User: How does a nanobody grip a surface where oily side chains sit among acids and amides? It has to cover the former while leaving the latter with polar partners or water. My target is a bacterial thioredoxin.

Target sequence: MAVIEVTDDTFQQVIDENPIVILDFWATWCGPCRAFAPVFEAASEKHADVLFGKIDTDQQQQLSRGFDIRSVPTLMVLRDKIMVVRESGALPASSLEKVIEHVRGLDMDKIRAELEARDKASTPA

Starting nanobody: EVQLVESGGGLVQPGGSLTLSCAASGFTFSIYYMAWYRQAPGKKRELVAGIESDGGTNYMDSVKGRFTISRDNAKNSVYLQMNSLRAEDTAVYYCATLLRRGLRFRSVWGQGTLVTVSS

Here is the predicted structure of the unmutated complex.
Amino acid sequence: MAVIEVTDDTFQQVIDENPIVILDFWATWCGPCRAFAPVFEAASEKHADVLFGKIDTDQQQQLSRGFDIRSVPTLMVLRDKIMVVRESGALPASSLEKVIEHVRGLDMDKIRAELEARDKASTPA
Amino acid sequence: EVQLVESGGGLVQPGGSLTLSCAASGFTFSIYYMAWYRQAPGKKRELVAGIESDGGTNYMDSVKGRFTISRDNAKNSVYLQMNSLRAEDTAVYYCATLLRRGLRFRSVWGQGTLVTVSS
């Protein structure tokens, strides 16, 4: 089983143990979420280096509020504990594949340097 | 520097009690969820208990009623009171938190404290 449930309690361990984590924020009442689920699951079978997790927004209040989830489905990708993608709405399989390949191609040293520069600019020193 | 330092581990007989302590420094302790994890030999690390900034708690099923997590925001400390200890509670216990700055998360773990439950 390649897609796992991610909860408020397991999120830290998930991102600690997996360099690339892709999250499907969903709800049982959400029709487009049900249409997206098989696309997400099929992708999980093709990308062993990526952890695919689903988050039930009604049950995982801290994650939903902390990430300001306003609509479902919402796709989020973390690489090296940095949120690098946030996308609202169900994606077709080809778009999901493009997102994954984009994330794999990121220059994380450059991204970390840019975020550190931004953090210094916003902090009195 | 951000640090978590656990203490209070040791050897104890089945049915005994221990209190673990975790001293935090280098971040605004009072606004973060704090957790205790444990890892037994040959097993995956597992969440034992967590405590929210407002005091809400959660526990893994096997420790409910025996373990109590608490926090003291004035002392930047989180505690795990372990009662009615069993052999299966033997593990290295880790204090942990997940810090966030904008888009970046930083996972912070202590070095761990060993709890051995043996007759």

Expert: Each substitution in the binder can be judged by comparing the resulting candidate with the current lead, the best design so far. Nothing here is measured; all structures and effects on binding are a model's predictions.

User: Which direction does affinity move with A96→Y + T97→Q + F105→W?

Expert: Sharply downward, by prediction. In the starting CDR3 loop, A96 grazes target Q12, T97 makes a backbone hydrogen bond to it, and F105 nestles among target F11, I15, F67, L78 and K81. The candidate has no reliable placement. Three larger side chains may crowd the site, though their effects can't be separated.

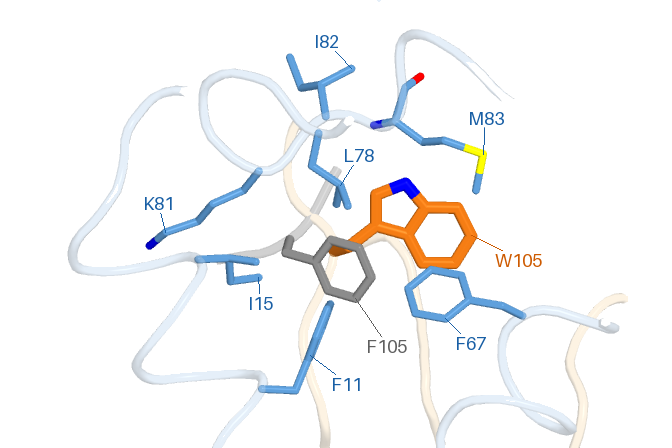
F105→W near target F11, I15, F67 and L78, with the old side chain gray, the new one orange and target residues blue. Each close-up shows one of several predicted models, with close polar atoms joined by dashes; some don't hold up in repeat predictions, and the text doesn't count them.

User: Is binding lost with Y33→L + N58→Y + R100→G?

Expert: Yes, predicted binding declines steeply. Y33 in CDR1 brushes target D9, N58 in CDR2 hydrogen-bonds to it, and R100 in CDR3 bonds to the target's G66 backbone while resting on F67. Glycine has no side chain for that job, but without a trustworthy complex the cause stays open.

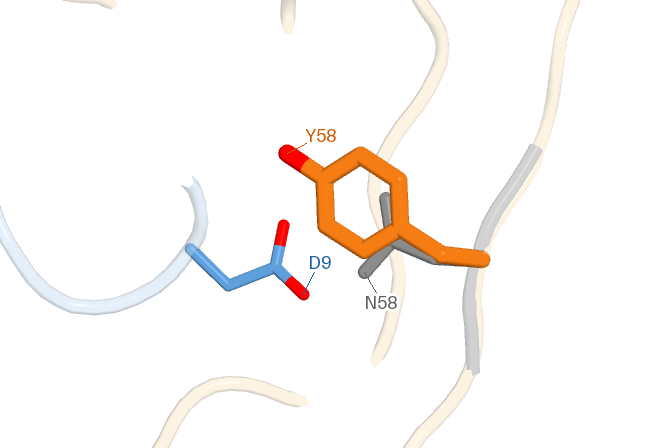
N58→Y beside target D9, with the candidate overlaid on the earlier pose.

User: Does N58→Y alone do anything to binding?

Expert: Yes, it strengthens predicted binding, and this candidate becomes the current lead. Tyrosine gives up the hydrogen bond to target D9 but still lies against it, so the contacts don't readily explain the gain. The previous drop presumably involves Y33→L, R100→G or both.

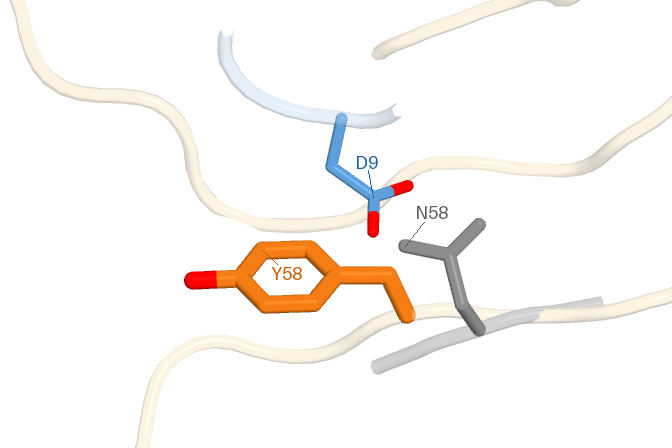
N58→Y beside target D9.

User: Where does affinity go with R101→M + R104→Y + S107→Y?

Expert: Far downward, in the model. In the current lead's CDR3, R101 forms a salt bridge with target D119, R104 skims target residues including E116, and S107 hydrogen-bonds to target Q12 and D16. No dependable arrangement emerges. Removing positive charges near acids, or crowding the serine's position, could be responsible.

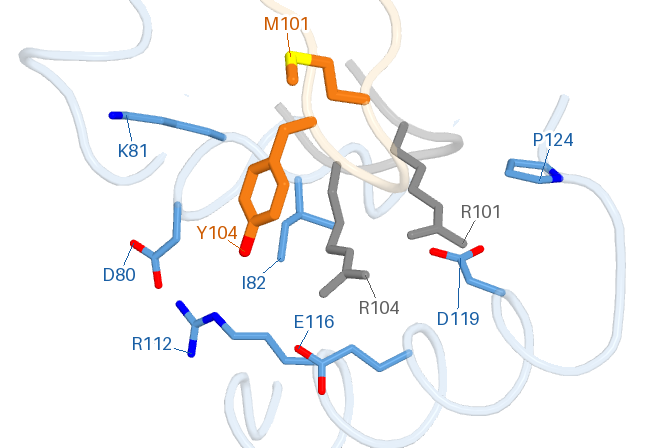
R101→M + R104→Y near target I82, R112, E116 and D119.

User: Does L98→S + R101→N + R104→G cost any binding?

Expert: Yes, a large loss is predicted. L98 in CDR3 sits against target F11, Q12 and I15, a patch serine is probably too small and polar to cover. Two arginines near the target's last helix also disappear, and the candidate's position is too uncertain to apportion blame.

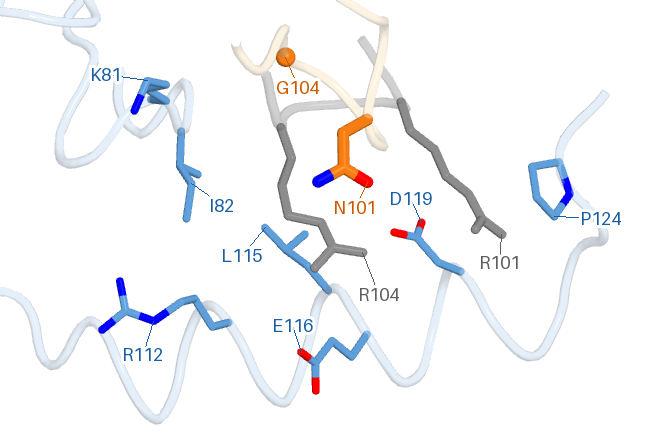
R101→N + R104→G near target L115, E116 and D119, overlaid on the earlier pose.

User: Does Y33→F + Y58→F + F105→S affect binding at all?

Expert: Yes, it greatly weakens modelled binding. The binder shifts: positions 33 and 58 leave target D9, with F33 meeting target Q61, Q62 and R65, and F58 meeting Q61. Of the target residues around F105, serine retains only F67. Losing that ring or Y33's hydrogen bond to D9 may explain the move.

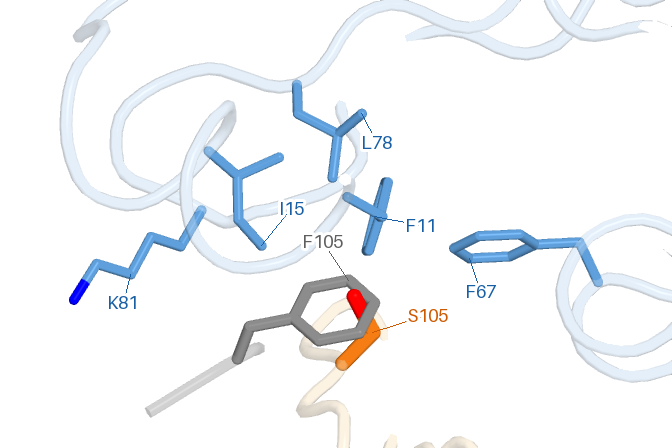
F105→S among target F11, I15, F67, L78 and K81.

User: Which way does affinity move with S30→R + E52→D + R101→N?

Expert: Upward, by prediction, so all three join N58→Y in the current lead. E52 in CDR2 sits near target D8 and D9, acid against acid. The shorter D52 avoids that approach while still touching target Q62, plausibly easing repulsion. N101 hydrogen-bonds to target D119 without the salt bridge, and position 30 makes no lasting contact either way. No single substitution can be credited.

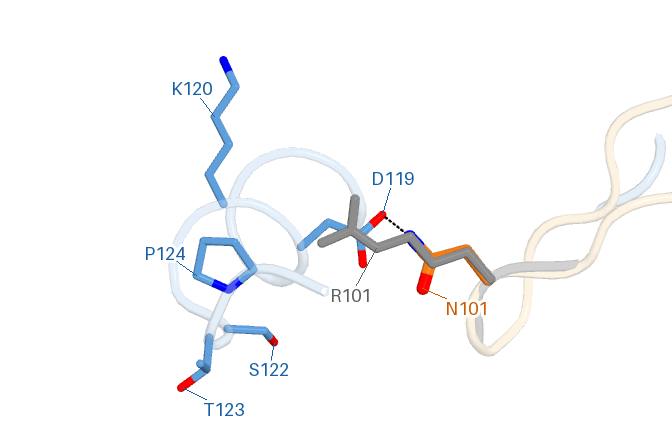
R101→N near target D119, K120 and P124.

User: Is binding lost with D52→G + R104→S + F105→Y?

Expert: Yes, computed binding falls heavily. In the current lead, D52 touches target Q62, while R104 bonds to the target's R112 backbone and leans on L115. Smaller replacements may forfeit these contacts, and Y105 would bring a hydroxyl into a mostly oily pocket. The candidate has no credible placement to confirm either idea.

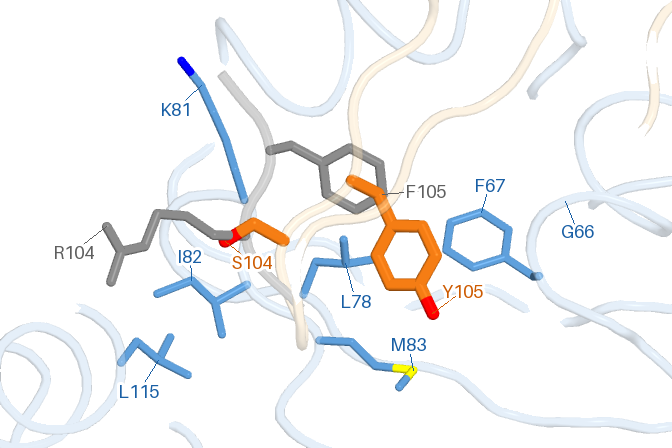
R104→S + F105→Y near target F67, L78, K81 and L115.

User: Does R30→S + Y32→N + N101→R make any difference?

Expert: Yes, predicted binding is much weaker. CDR1 positions 30 and 32 have no stable target contact before or after, and position 101 loses its bond to target D119. The binder moves, taking Y33 from target D9 to Q62 and R65. Two substitutions merely restore earlier residues, so Y32 may support the loops' shape, but the contacts don't establish that.

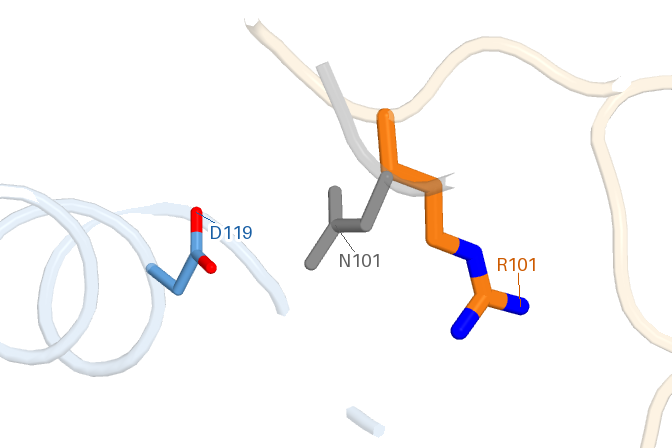
N101→R beside target D119.

User: In which direction does Y58→D + L98→S + R100→K take affinity?

Expert: Steeply downward, the model predicts. No bound arrangement is convincing. Aspartate would put a negative charge where Y58 meets target D9, serine would cover less of target F11 and I15, and lysine may not reproduce arginine's bond to target G66. Any of these could contribute.

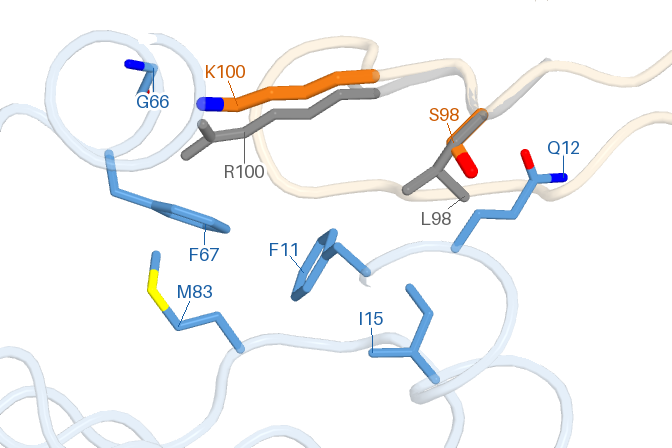
L98→S + R100→K near target F11, I15, G66 and F67, overlaid on the earlier pose.

User: Does binding suffer with R30→N + R100→K + R104→Q?

Expert: Yes, it is expected to decline sharply. Position 30 still has no regular partner. K100 loses arginine's contacts with target G66 and F67, while Q104 trades target R112 and L115 for I82. Positive charge alone seems insufficient to hold position 100's contacts, though its share of the loss is unknown.

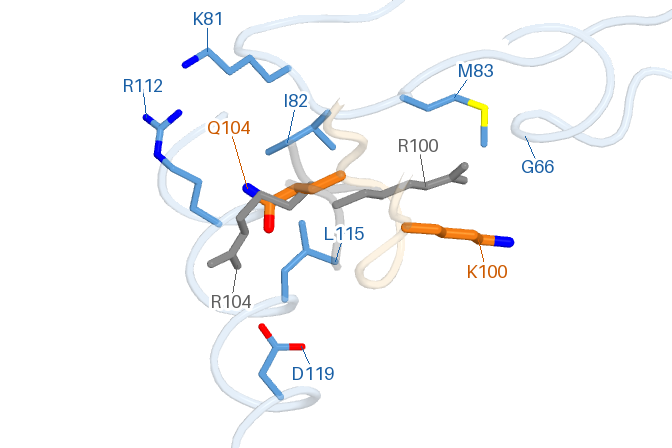
R100→K + R104→Q near target G66, I82, R112 and L115.

User: Does R100→V by itself do anything?

Expert: Yes, it weakens predicted binding severely. Valine still touches target F67, but its side chain cannot hydrogen-bond to the G66 backbone. The binder shifts, with Y33 leaving target D9 and framework Y37 leaving target Q13. This isolated substitution suggests that arginine's reach and hydrogen bonding help hold the whole interface in position.

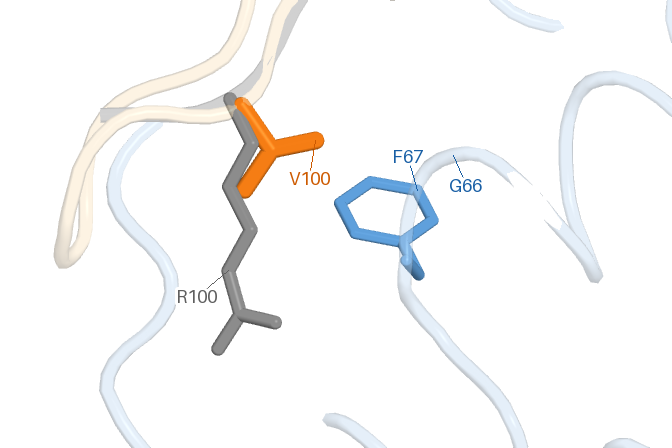
R100→V near target G66 and F67, with the old binder overlaid on the new pose.

User: Where does affinity head with Y58→D + L98→S + R104→Q?

Expert: Far lower, as computed. The substitutions alter residues that meet target D9, the F11 and I15 patch, and L115, respectively, and the new contacts can't be determined. Even with R100 retained, charge repulsion and reduced hydrophobic contact may be too costly.

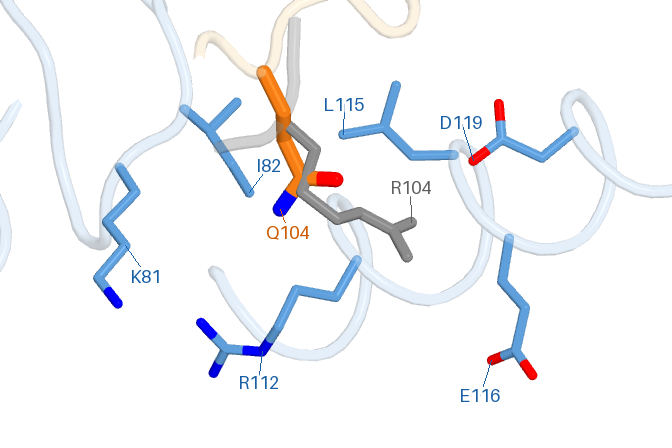
R104→Q near target I82, R112, L115 and E116.

User: Is any binding lost with Y33→K + S53→N + F105→Q?

Expert: Yes, a great deal, by prediction. Y33 hydrogen-bonds to target D9, S53 in CDR2 only grazes target Q62, and F105 occupies the hydrophobic pocket. Lysine might pair with D9, but polar glutamine seems a poor substitute for the phenyl ring. That remains an inference, since the candidate cannot be placed reliably.

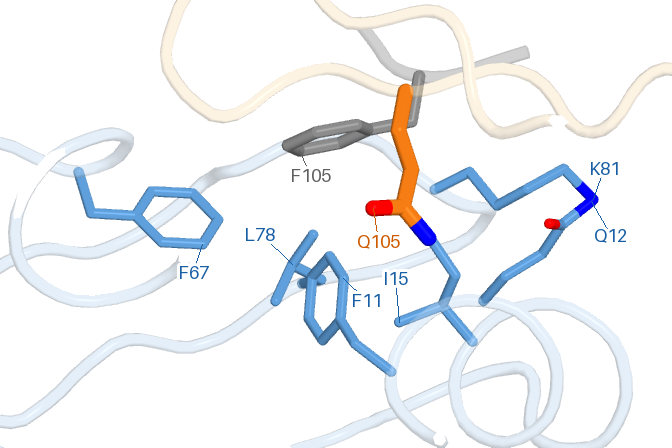
F105→Q among target F11, I15, F67 and L78, overlaid on the earlier pose.

User: Does D52→S + R104→I + S107→L change binding at all?

Expert: Yes, modelled binding is far weaker, with no well-defined complex. Isoleucine and leucine side chains cannot replace the hydrogen bonds from R104 to target R112 or from S107 to target Q12 and D16. Those losses may matter, as may disturbing D52's contact with target Q62.

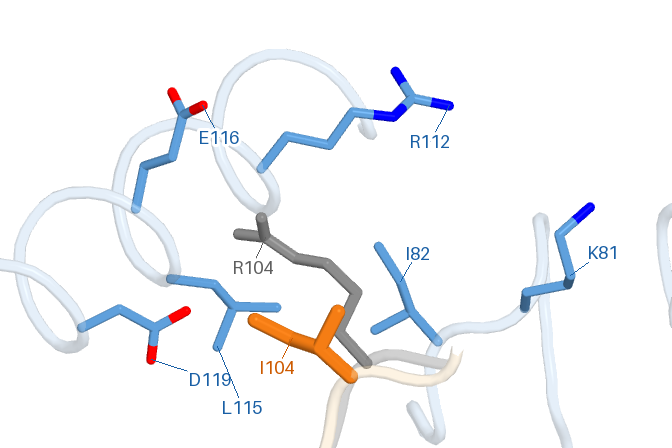
R104→I near target R112, L115 and E116, overlaid on the earlier pose.

User: Which design comes out best overall?

Expert: The one carrying S30→R + E52→D + N58→Y + R101→N, which is predicted to bind far better than the start, with a confidently modelled interface.

Its sequence: EVQLVESGGGLVQPGGSLTLSCAASGFTFRIYYMAWYRQAPGKKRELVAGIDSDGGTYYMDSVKGRFTISRDNAKNSVYLQMNSLRAEDTAVYYCATLLRNGLRFRSVWGQGTLVTVSS

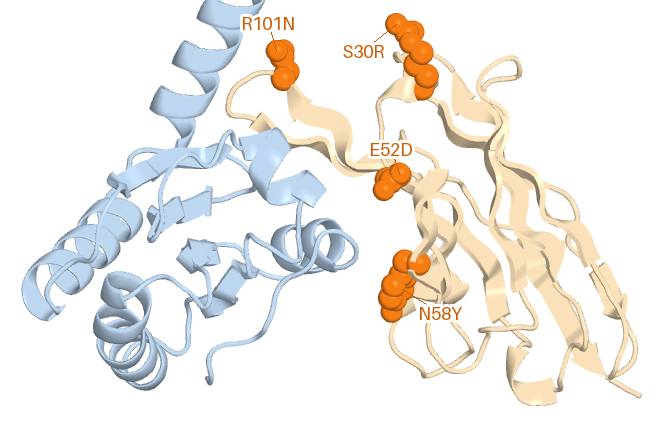
The final complex, with the target pale blue, the binder pale orange and side chains that differ from the start as orange spheres.

User: What does this target want from a binder?

Expert: The predictions favor a hydrophobic center in CDR3, with L98 against target F11 and I15, and F105 reaching those residues plus F67 and L78. Backbone hydrogen bonds join binder L103 and F105 to target M83 and K81. Arginine at 100, bonding to target G66, has the most direct support of the CDR3 residues.

Around that center, they favor tyrosines at binder positions 33 and 58 beside target D9, a short aspartate at 52 against target Q62, and hydrogen-bonding side chains at 101, 104 and 107, facing target D119, R112 and the Q12 and D16 pair, respectively.

They argue against replacing R100, making L98 polar, changing F105's size or polarity, bringing acids close to target D8 and D9, and putting oily residues at binder positions 104 and 107. Except for R100, those warnings rest on combined substitutions and are less certain for any one position.